Researcher: Let's start with the surface our nanobody covers. The target is a DUF488 family protein from a Dehalococcoidia bacterium, and the covered patch is mostly helix, with a stretch of strand beside it.
Target sequence: MTEQSEVHIETGSVYHPPDEPFPRLLVMRRWPRGVAKGAVDQWERDLGPSDELRKAYLAGEVDWPAFASRYRAEMAERLSLVAWAAGMARTTGVTLLCGSHPESECHRSILADLIREYLTAEG
Starting nanobody sequence: QVQLVESGGGLVQAGGSLRLSCAASGSTVKDYANGWYRQAPGKQRELVAAIPSNDITVYADSVKGRFTLSRDNAKNTVYLQMNSLKPEDTAVYYCNVDDGRSYWGQGTQVTVSS

Backbone model:
Amino acid sequence: MTEQSEVHIETGSVYHPPDEPFPRLLVMRRWPRGVAKGAVDQWERDLGPSDELRKAYLAGEVDWPAFASRYRAEMAERLSLVAWAAGMARTTGVTLLCGSHPESECHRSILADLIREYLTAEG
Amino acid sequence: QVQLVESGGGLVQAGGSLRLSCAASGSTVKDYANGWYRQAPGKQRELVAAIPSNDITVYADSVKGRFTLSRDNAKNTVYLQMNSLKPEDTAVYYCNVDDGRSYWGQGTQVTVSS
Repeated sequence: MTEQSEVHIETGSVYHPPDEPFPRLLVMRRWPRGVAKGAVDQWERDLGPSDELRKAYLAGEVDWPAFASRYRAEMAERLSLVAWAAGMARTTGVTLLCGSHPESECHRSILADLIREYLTAEG
Repeated sequence: QVQLVESGGGLVQAGGSLRLSCAASGSTVKDYANGWYRQAPGKQRELVAAIPSNDITVYADSVKGRFTLSRDNAKNTVYLQMNSLKPEDTAVYYCNVDDGRSYWGQGTQVTVSS
């Protein structure tokens, strides 16, 4: 295996961020309640799930596997934005922040996987 | 409806420069992520440069330091300045804007002779 650029991706809650994070990228469509502007370095609304998908999940109309599949479909229509986030992960690193949901029930983990997949396909 | 029109491609000798333009209508380039991509014959399309809704641009390693993405928000146009061109840069170059969905231009051919 040839040596490749190191990739740094973290995930966390914007309310309980990791210690010493990489540049903090808020990936929610709406600004979270009670969060100061200085808590994030960049805000990219279009990396969050659509309001329609979020509401369908909260209403129990879709389960987590269906949410994950639909979120991936939404991000396929955000090619340049996902490609940009992958470039950040490869250069400065990136810390993906969203709400207080556990990792197994938050899109930040799906997005981290999408970024890794993008870098693998590029590579 | 969103339309993207690339221009500025052509034949250039190695070491030369070109500036590609992508004029957008039906979308606002300052508000959405956009990028430049290229596809050489028989190869997959690859990212050249991407910029999000803010102004921090990322570049492919193969073009870093030689290519510069910029936007002219008054003209609603994205540019790719390509310097120190190499035969390996030969490809069709496409621009893209992510405005609700991904929109693509028709592409412009860049050919770099040795």
What does that patch offer a binder?

Modeller: Three things. The target's W84, with A83, G87 and M88, gives a greasy area that CDR2 covers. Its E44 and Q42, on the strand, offer polar partners to the tip of CDR2. Its stretch from E77 to L81 has exposed backbone, which CDR3 hydrogen-bonds. Numbers simply count along each chain, so they aren't a standard antibody scheme. Everything here is computed, not measured: we judge binding from modelled complexes and how well their interfaces score.

Researcher: The first mutation is S53->R in CDR2. S53 hydrogen-bonds to the target's E44. What would you expect of this mutant against the target?

Modeller: Expect much weaker binding, by prediction; the baseline stays. The model can't place this mutant on the target with any confidence, so R53 has no contacts worth reading. Opposite charge to E44 might have helped, but the likelier issue is bulk where a small serine sat.

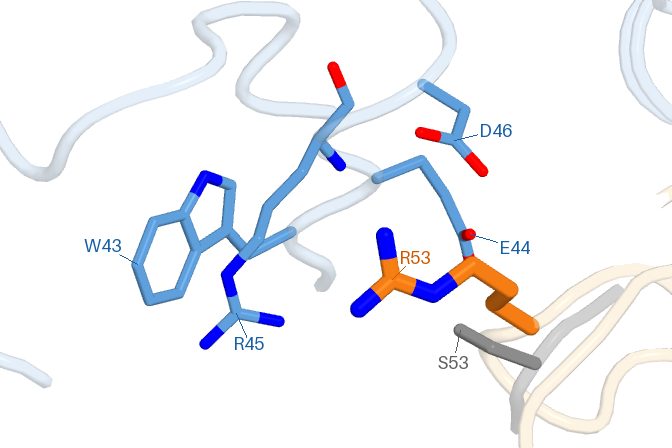
S53->R near the target's W43, E44, R45 and D46, with the old side chain gray, the new one orange and the target's residues blue. Only one of the repeated predictions is pictured each time, with dashes for its possible hydrogen bonds; the discussion ignores those that don't recur across predictions.

Researcher: Next, G35->L + I56->L. G35, in CDR1, only grazes the target's S80. I56, in CDR2, hydrogen-bonds to W84 through its backbone. Is this mutant a weaker or stronger partner for the target?

Modeller: Far weaker, it appears from the prediction, so the baseline is unchanged. No trustworthy placement comes out. Leucine is much larger than glycine, which may matter at 35, but the two mutations came together and this mutant can't separate them.

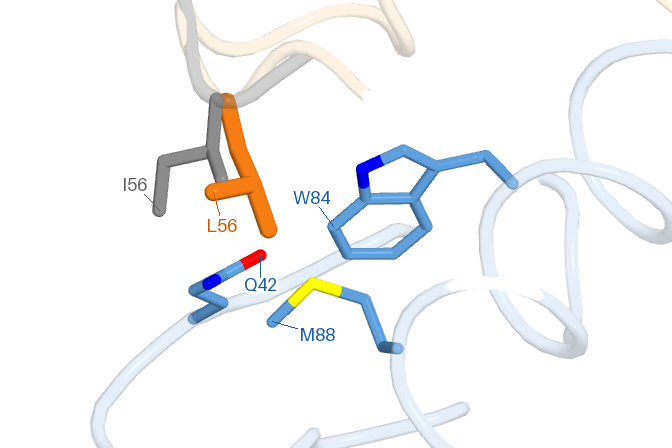
I56->L beside the target's Q42, W84 and M88.

Researcher: I'm deciding whether to order P52->F. P52 is in CDR2 and packs against the target's W84. Does the mutant bind better or worse than the baseline?

Modeller: Worse, and by a wide margin in the prediction; we keep the baseline. One might hope for an aromatic pairing with W84, yet the modelled complex is too uncertain to show any. Phenylalanine is probably too big for this spot.

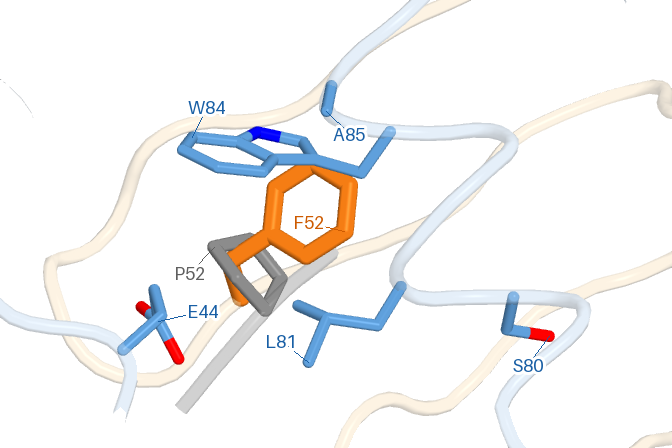
P52->F near the target's E44, S80, L81, W84 and A85.

Researcher: Now A33->L + D98->F. A33, in CDR1, packs on the target's S80 and L81. D98, in CDR3, packs on R78 and S80, and its side chain hydrogen-bonds to the backbone of L79, S80 and L81. Does the binder attach better than before?

Modeller: No, it is predicted to attach far less well, and the baseline stands. The binder shifts on the target. L33 now packs on L81 and W84, and F98 on D46, R78 and L81. Meanwhile the binder's Y37 loses L79 and its hydrogen bond to S80, and S53 loses E44. Phenylalanine can't replace aspartate's polar links to the backbone, a plausible reason, though A33->L may contribute.

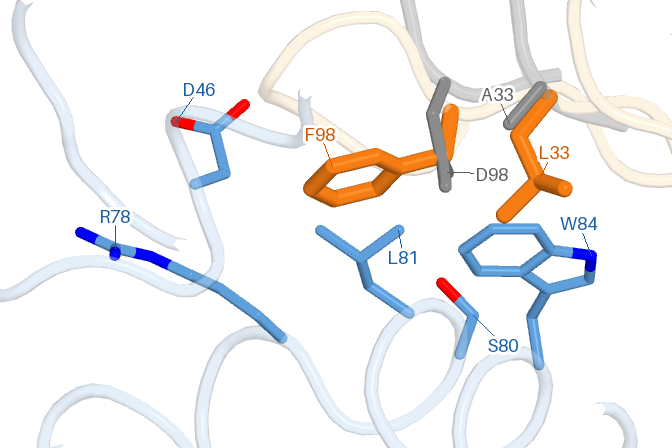
A33->L + D98->F near the target's D46, R78, S80, L81 and W84.

Researcher: Then S102->Q, in CDR3. S102 hydrogen-bonds to the target's E77 through both its backbone and its side chain. Is the mutant worse at binding than the baseline?

Modeller: Yes, much worse as modelled, so the baseline remains. The predicted complex is too doubtful to give Q102 any contacts. Glutamine keeps the polarity, so its extra length is the likelier problem.

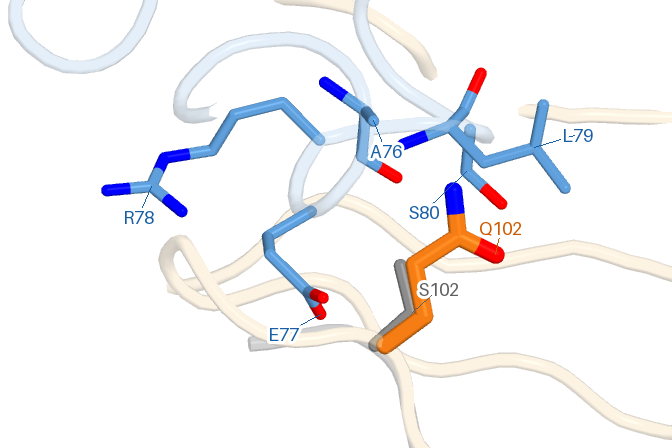
S102->Q beside the target's A76, E77, R78, L79 and S80.

Researcher: How does binding shift, if at all, with A50->Y? A50 is a CDR2 residue packed against the target's W84.

Modeller: It shifts sharply downward in the prediction, and the baseline holds. The model finds no dependable way to seat this mutant. Tyrosine is far larger than alanine, and there is probably no space for it so close to W84.

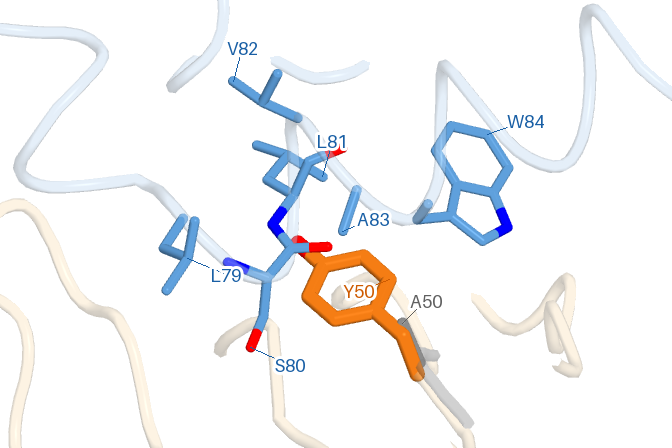
A50->Y near the target's L79, S80, L81, V82, A83 and W84.

Researcher: Back to D98, alone this time: D98->L. The aspartate's side chain still hydrogen-bonds to the backbone of the target's L79, S80 and L81. What would you expect?

Modeller: Expect much weaker binding, on the modelled evidence; the baseline is kept. The placement is unreliable. Leucine can't make hydrogen bonds through its side chain, so those links to the target's backbone would go unreplaced.

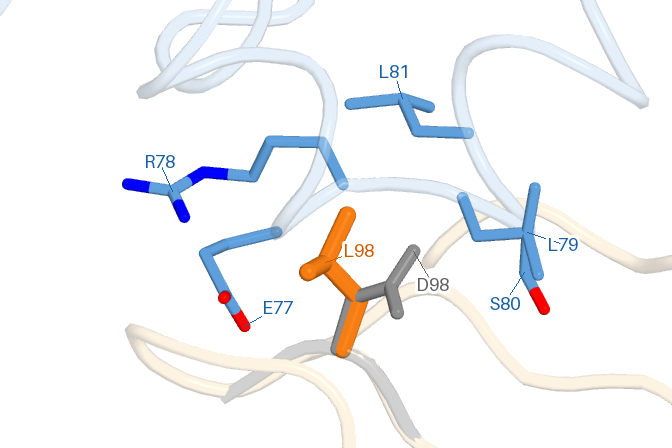
D98->L beside the target's E77, R78, L79, S80 and L81.

Researcher: And D98->Y, which does bring a polar group to the same place? Is that mutant a weaker or stronger partner?

Modeller: Much weaker, it appears, again by prediction, so the baseline stays put. No convincing complex forms. Tyrosine has a hydroxyl, but it is bulky and lacks aspartate's negative charge, so it is probably a poor stand-in.

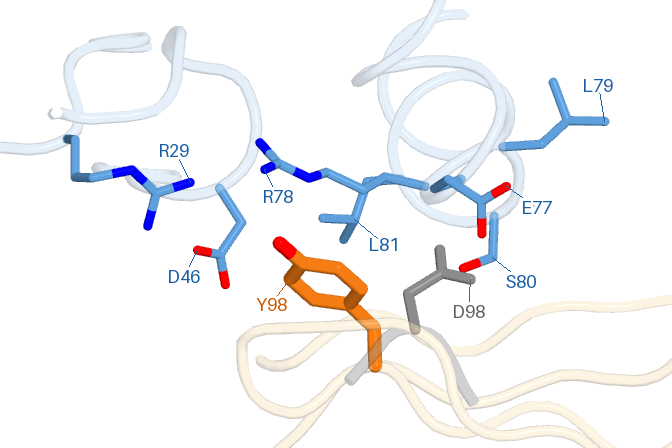
D98->Y near the target's R29, D46, E77, R78, L79, S80 and L81.

Researcher: I'm also weighing S53->Y. The serine hydrogen-bonds to the target's E44. Better or worse than the baseline?

Modeller: Worse; predicted binding drops a long way and the baseline is retained. The model offers no firm position for Y53. Like arginine here, tyrosine is much larger than serine, and size is the simplest explanation covering both.

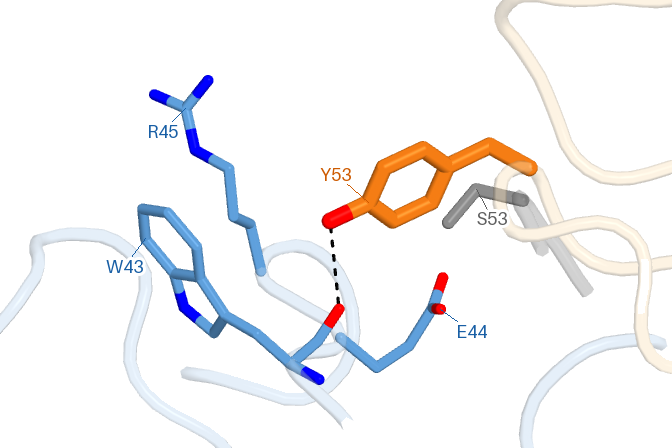
S53->Y beside the target's W43, E44 and R45.

Researcher: G35->N puts a polar side chain at the CDR1 glycine, which has only slight contact with the target's S80. Does the binder attach better than before?

Modeller: No, far less well according to the model; the baseline is unaltered. The mutant has no reliable placement. Glycine has no side chain, so even a modest polar one may be too much here.

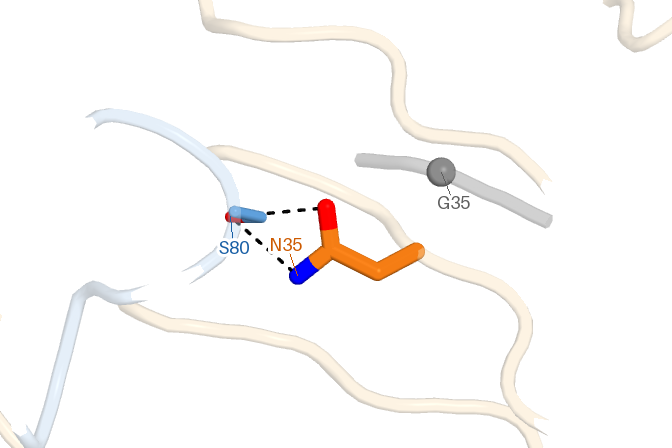
G35->N next to the target's S80.

Researcher: Now CDR3 again, with N96->S. N96 hydrogen-bonds to the target's S80. Is this mutant worse than the baseline?

Modeller: Yes, much worse in the prediction, and the baseline carries on. The complex can't be modelled with confidence. Serine is polar but shorter than asparagine, so it may not reach S80 as well.

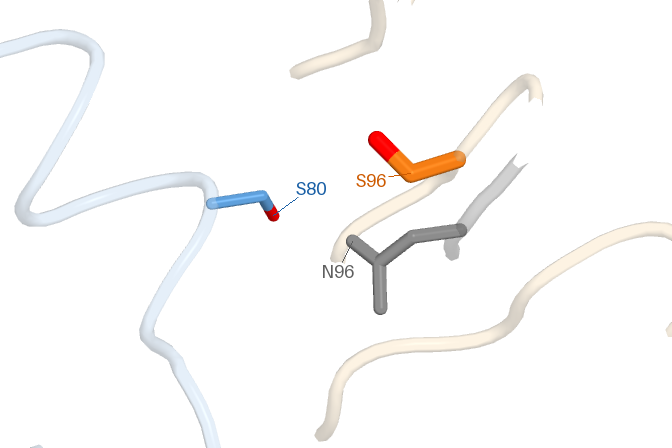
N96->S next to the target's S80.

Researcher: How does binding shift with P52->L? As before, P52 packs on the target's W84.

Modeller: It shifts strongly downward, by prediction, leaving the baseline in place. L52 gets no believable contacts. Leucine is greasy enough for W84, so bulk is again the likelier fault, as with phenylalanine.

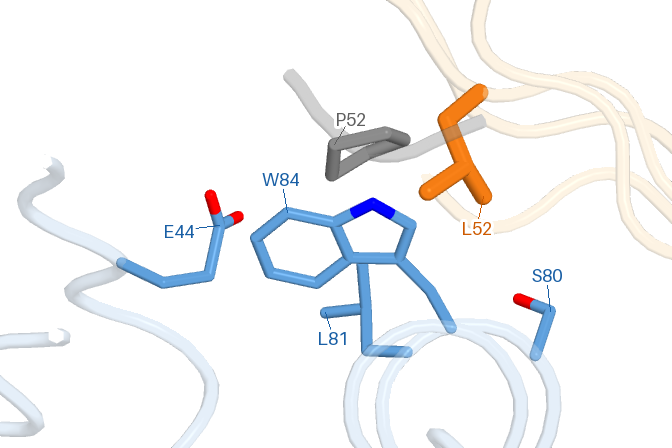
P52->L near the target's E44, S80, L81 and W84.

Researcher: N96->D swaps the asparagine, which hydrogen-bonds to the target's S80, for an acid of similar size. What would you expect?

Modeller: Expect stronger binding, the prediction says, so this mutant becomes the baseline. D96 still hydrogen-bonds to S80. The listed contact is the same, so contacts alone don't explain the gain; the added negative charge may strengthen that bond.

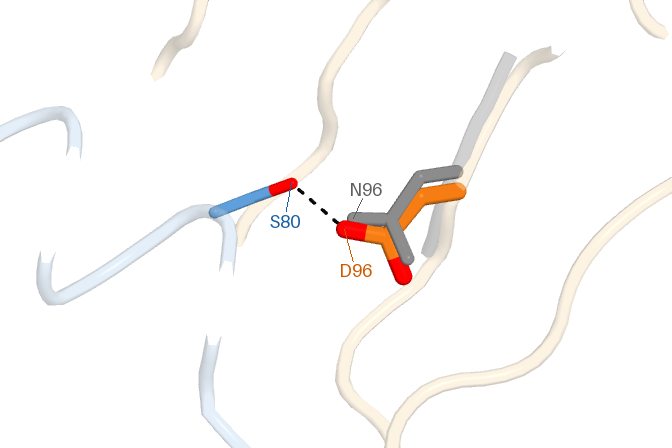
N96->D next to the target's S80.

Researcher: On that baseline, P52->A. P52 packs on the target's W84. Weaker or stronger partner?

Modeller: Stronger, it appears from the model, and the mutant is the new baseline. A52 still packs on W84, and the binder's I56 now packs there too. A smaller residue at 52 may let its neighbour settle against the tryptophan.

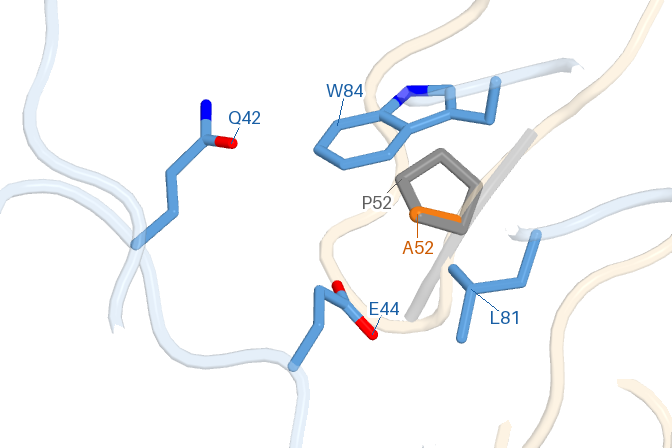
P52->A near the target's Q42, E44, L81 and W84.

Researcher: Next, N54->S + S102->N. N54, in CDR2, hydrogen-bonds to the target's Q42. S102 bonds to E77 through its backbone, and its side chain reaches the backbone of E77 and L79. Better or worse than the baseline?

Modeller: Better; predicted binding improves, and both mutations are carried forward. S54 hydrogen-bonds to Q42 and also E44. N102 keeps its backbone bonds to E77, packs on it, and its side chain reaches the backbone of A76 and L79. A52 and the backbone of S53 gain contact with E44 as well. The extra polar contacts probably help, but the credit can't be divided between the two.

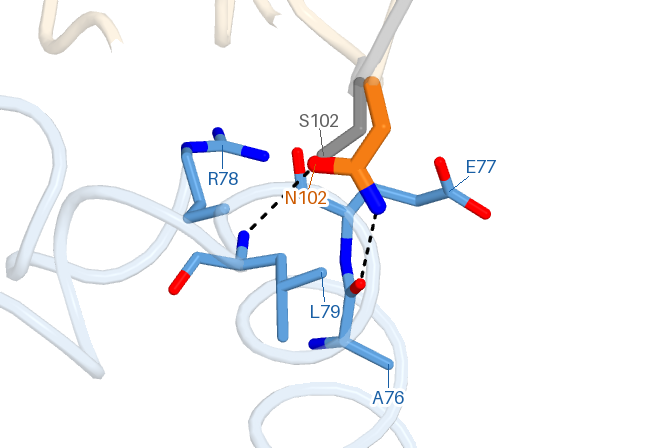
S102->N beside the target's A76, E77, R78 and L79.

Researcher: Then I51->F. I51 lies in CDR2 and makes only marginal contact with the target's W84. Does the binder attach better than before?

Modeller: No, much less well as predicted, so the baseline is untouched. The model loses its confident placement. Phenylalanine is larger than isoleucine, and the space around 51 is probably tight.

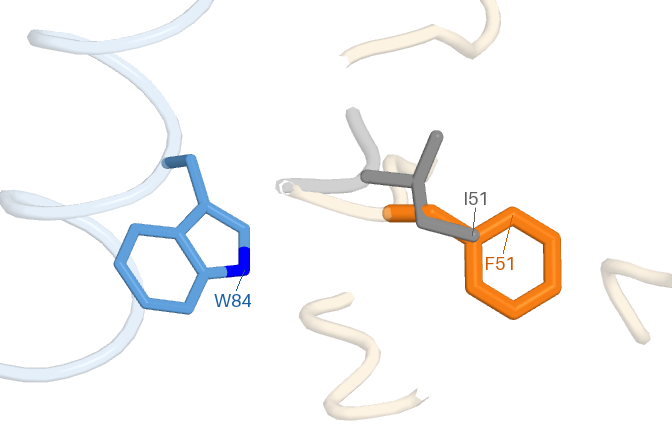
I51->F next to the target's W84.

Researcher: That was the last mutant. Where does the design end up?

Modeller: The best design is the baseline carrying N96->D, P52->A, N54->S and S102->N. It is predicted to bind far better than the start, with a confidently modelled interface.
Final nanobody sequence: QVQLVESGGGLVQAGGSLRLSCAASGSTVKDYANGWYRQAPGKQRELVAAIASSDITVYADSVKGRFTLSRDNAKNTVYLQMNSLKPEDTAVYYCDVDDGRNYWGQGTQVTVSS

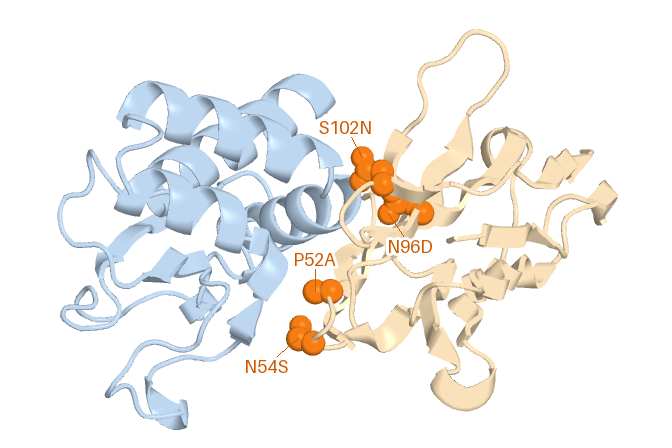
The whole final complex, target pale blue and binder pale orange, with the side chains that differ from the start as orange spheres.

Researcher: So what does this target want from a binder?

Modeller: The predictions favor small residues where CDR2 meets the target's W84: alanine at 50 and 52, since tyrosine at 50 and phenylalanine or leucine at 52 all fail. I56 and V58 supply greasy contact around W84 and M88. Keep I51, and keep serine at 53, facing E44, where arginine and tyrosine both fail. Serine at 54 looks good beside Q42 and E44, though it was only tried together with S102->N.

In CDR3, keep the acid at 98, which holds the backbone from L79 to L81; phenylalanine, leucine and tyrosine all do badly there, the first only tried alongside A33->L. An acid at 96 suits S80 better than asparagine, and serine does poorly. At 102, a short polar residue suits the backbone around E77: serine works, asparagine comes with a gain shared with N54->S, and glutamine fails.

In CDR1, leave G35 bare. Asparagine fails there, and leucine failed in a pair. Above all, avoid bulk at these close-packed positions, even when its charge or greasiness seems to match the target.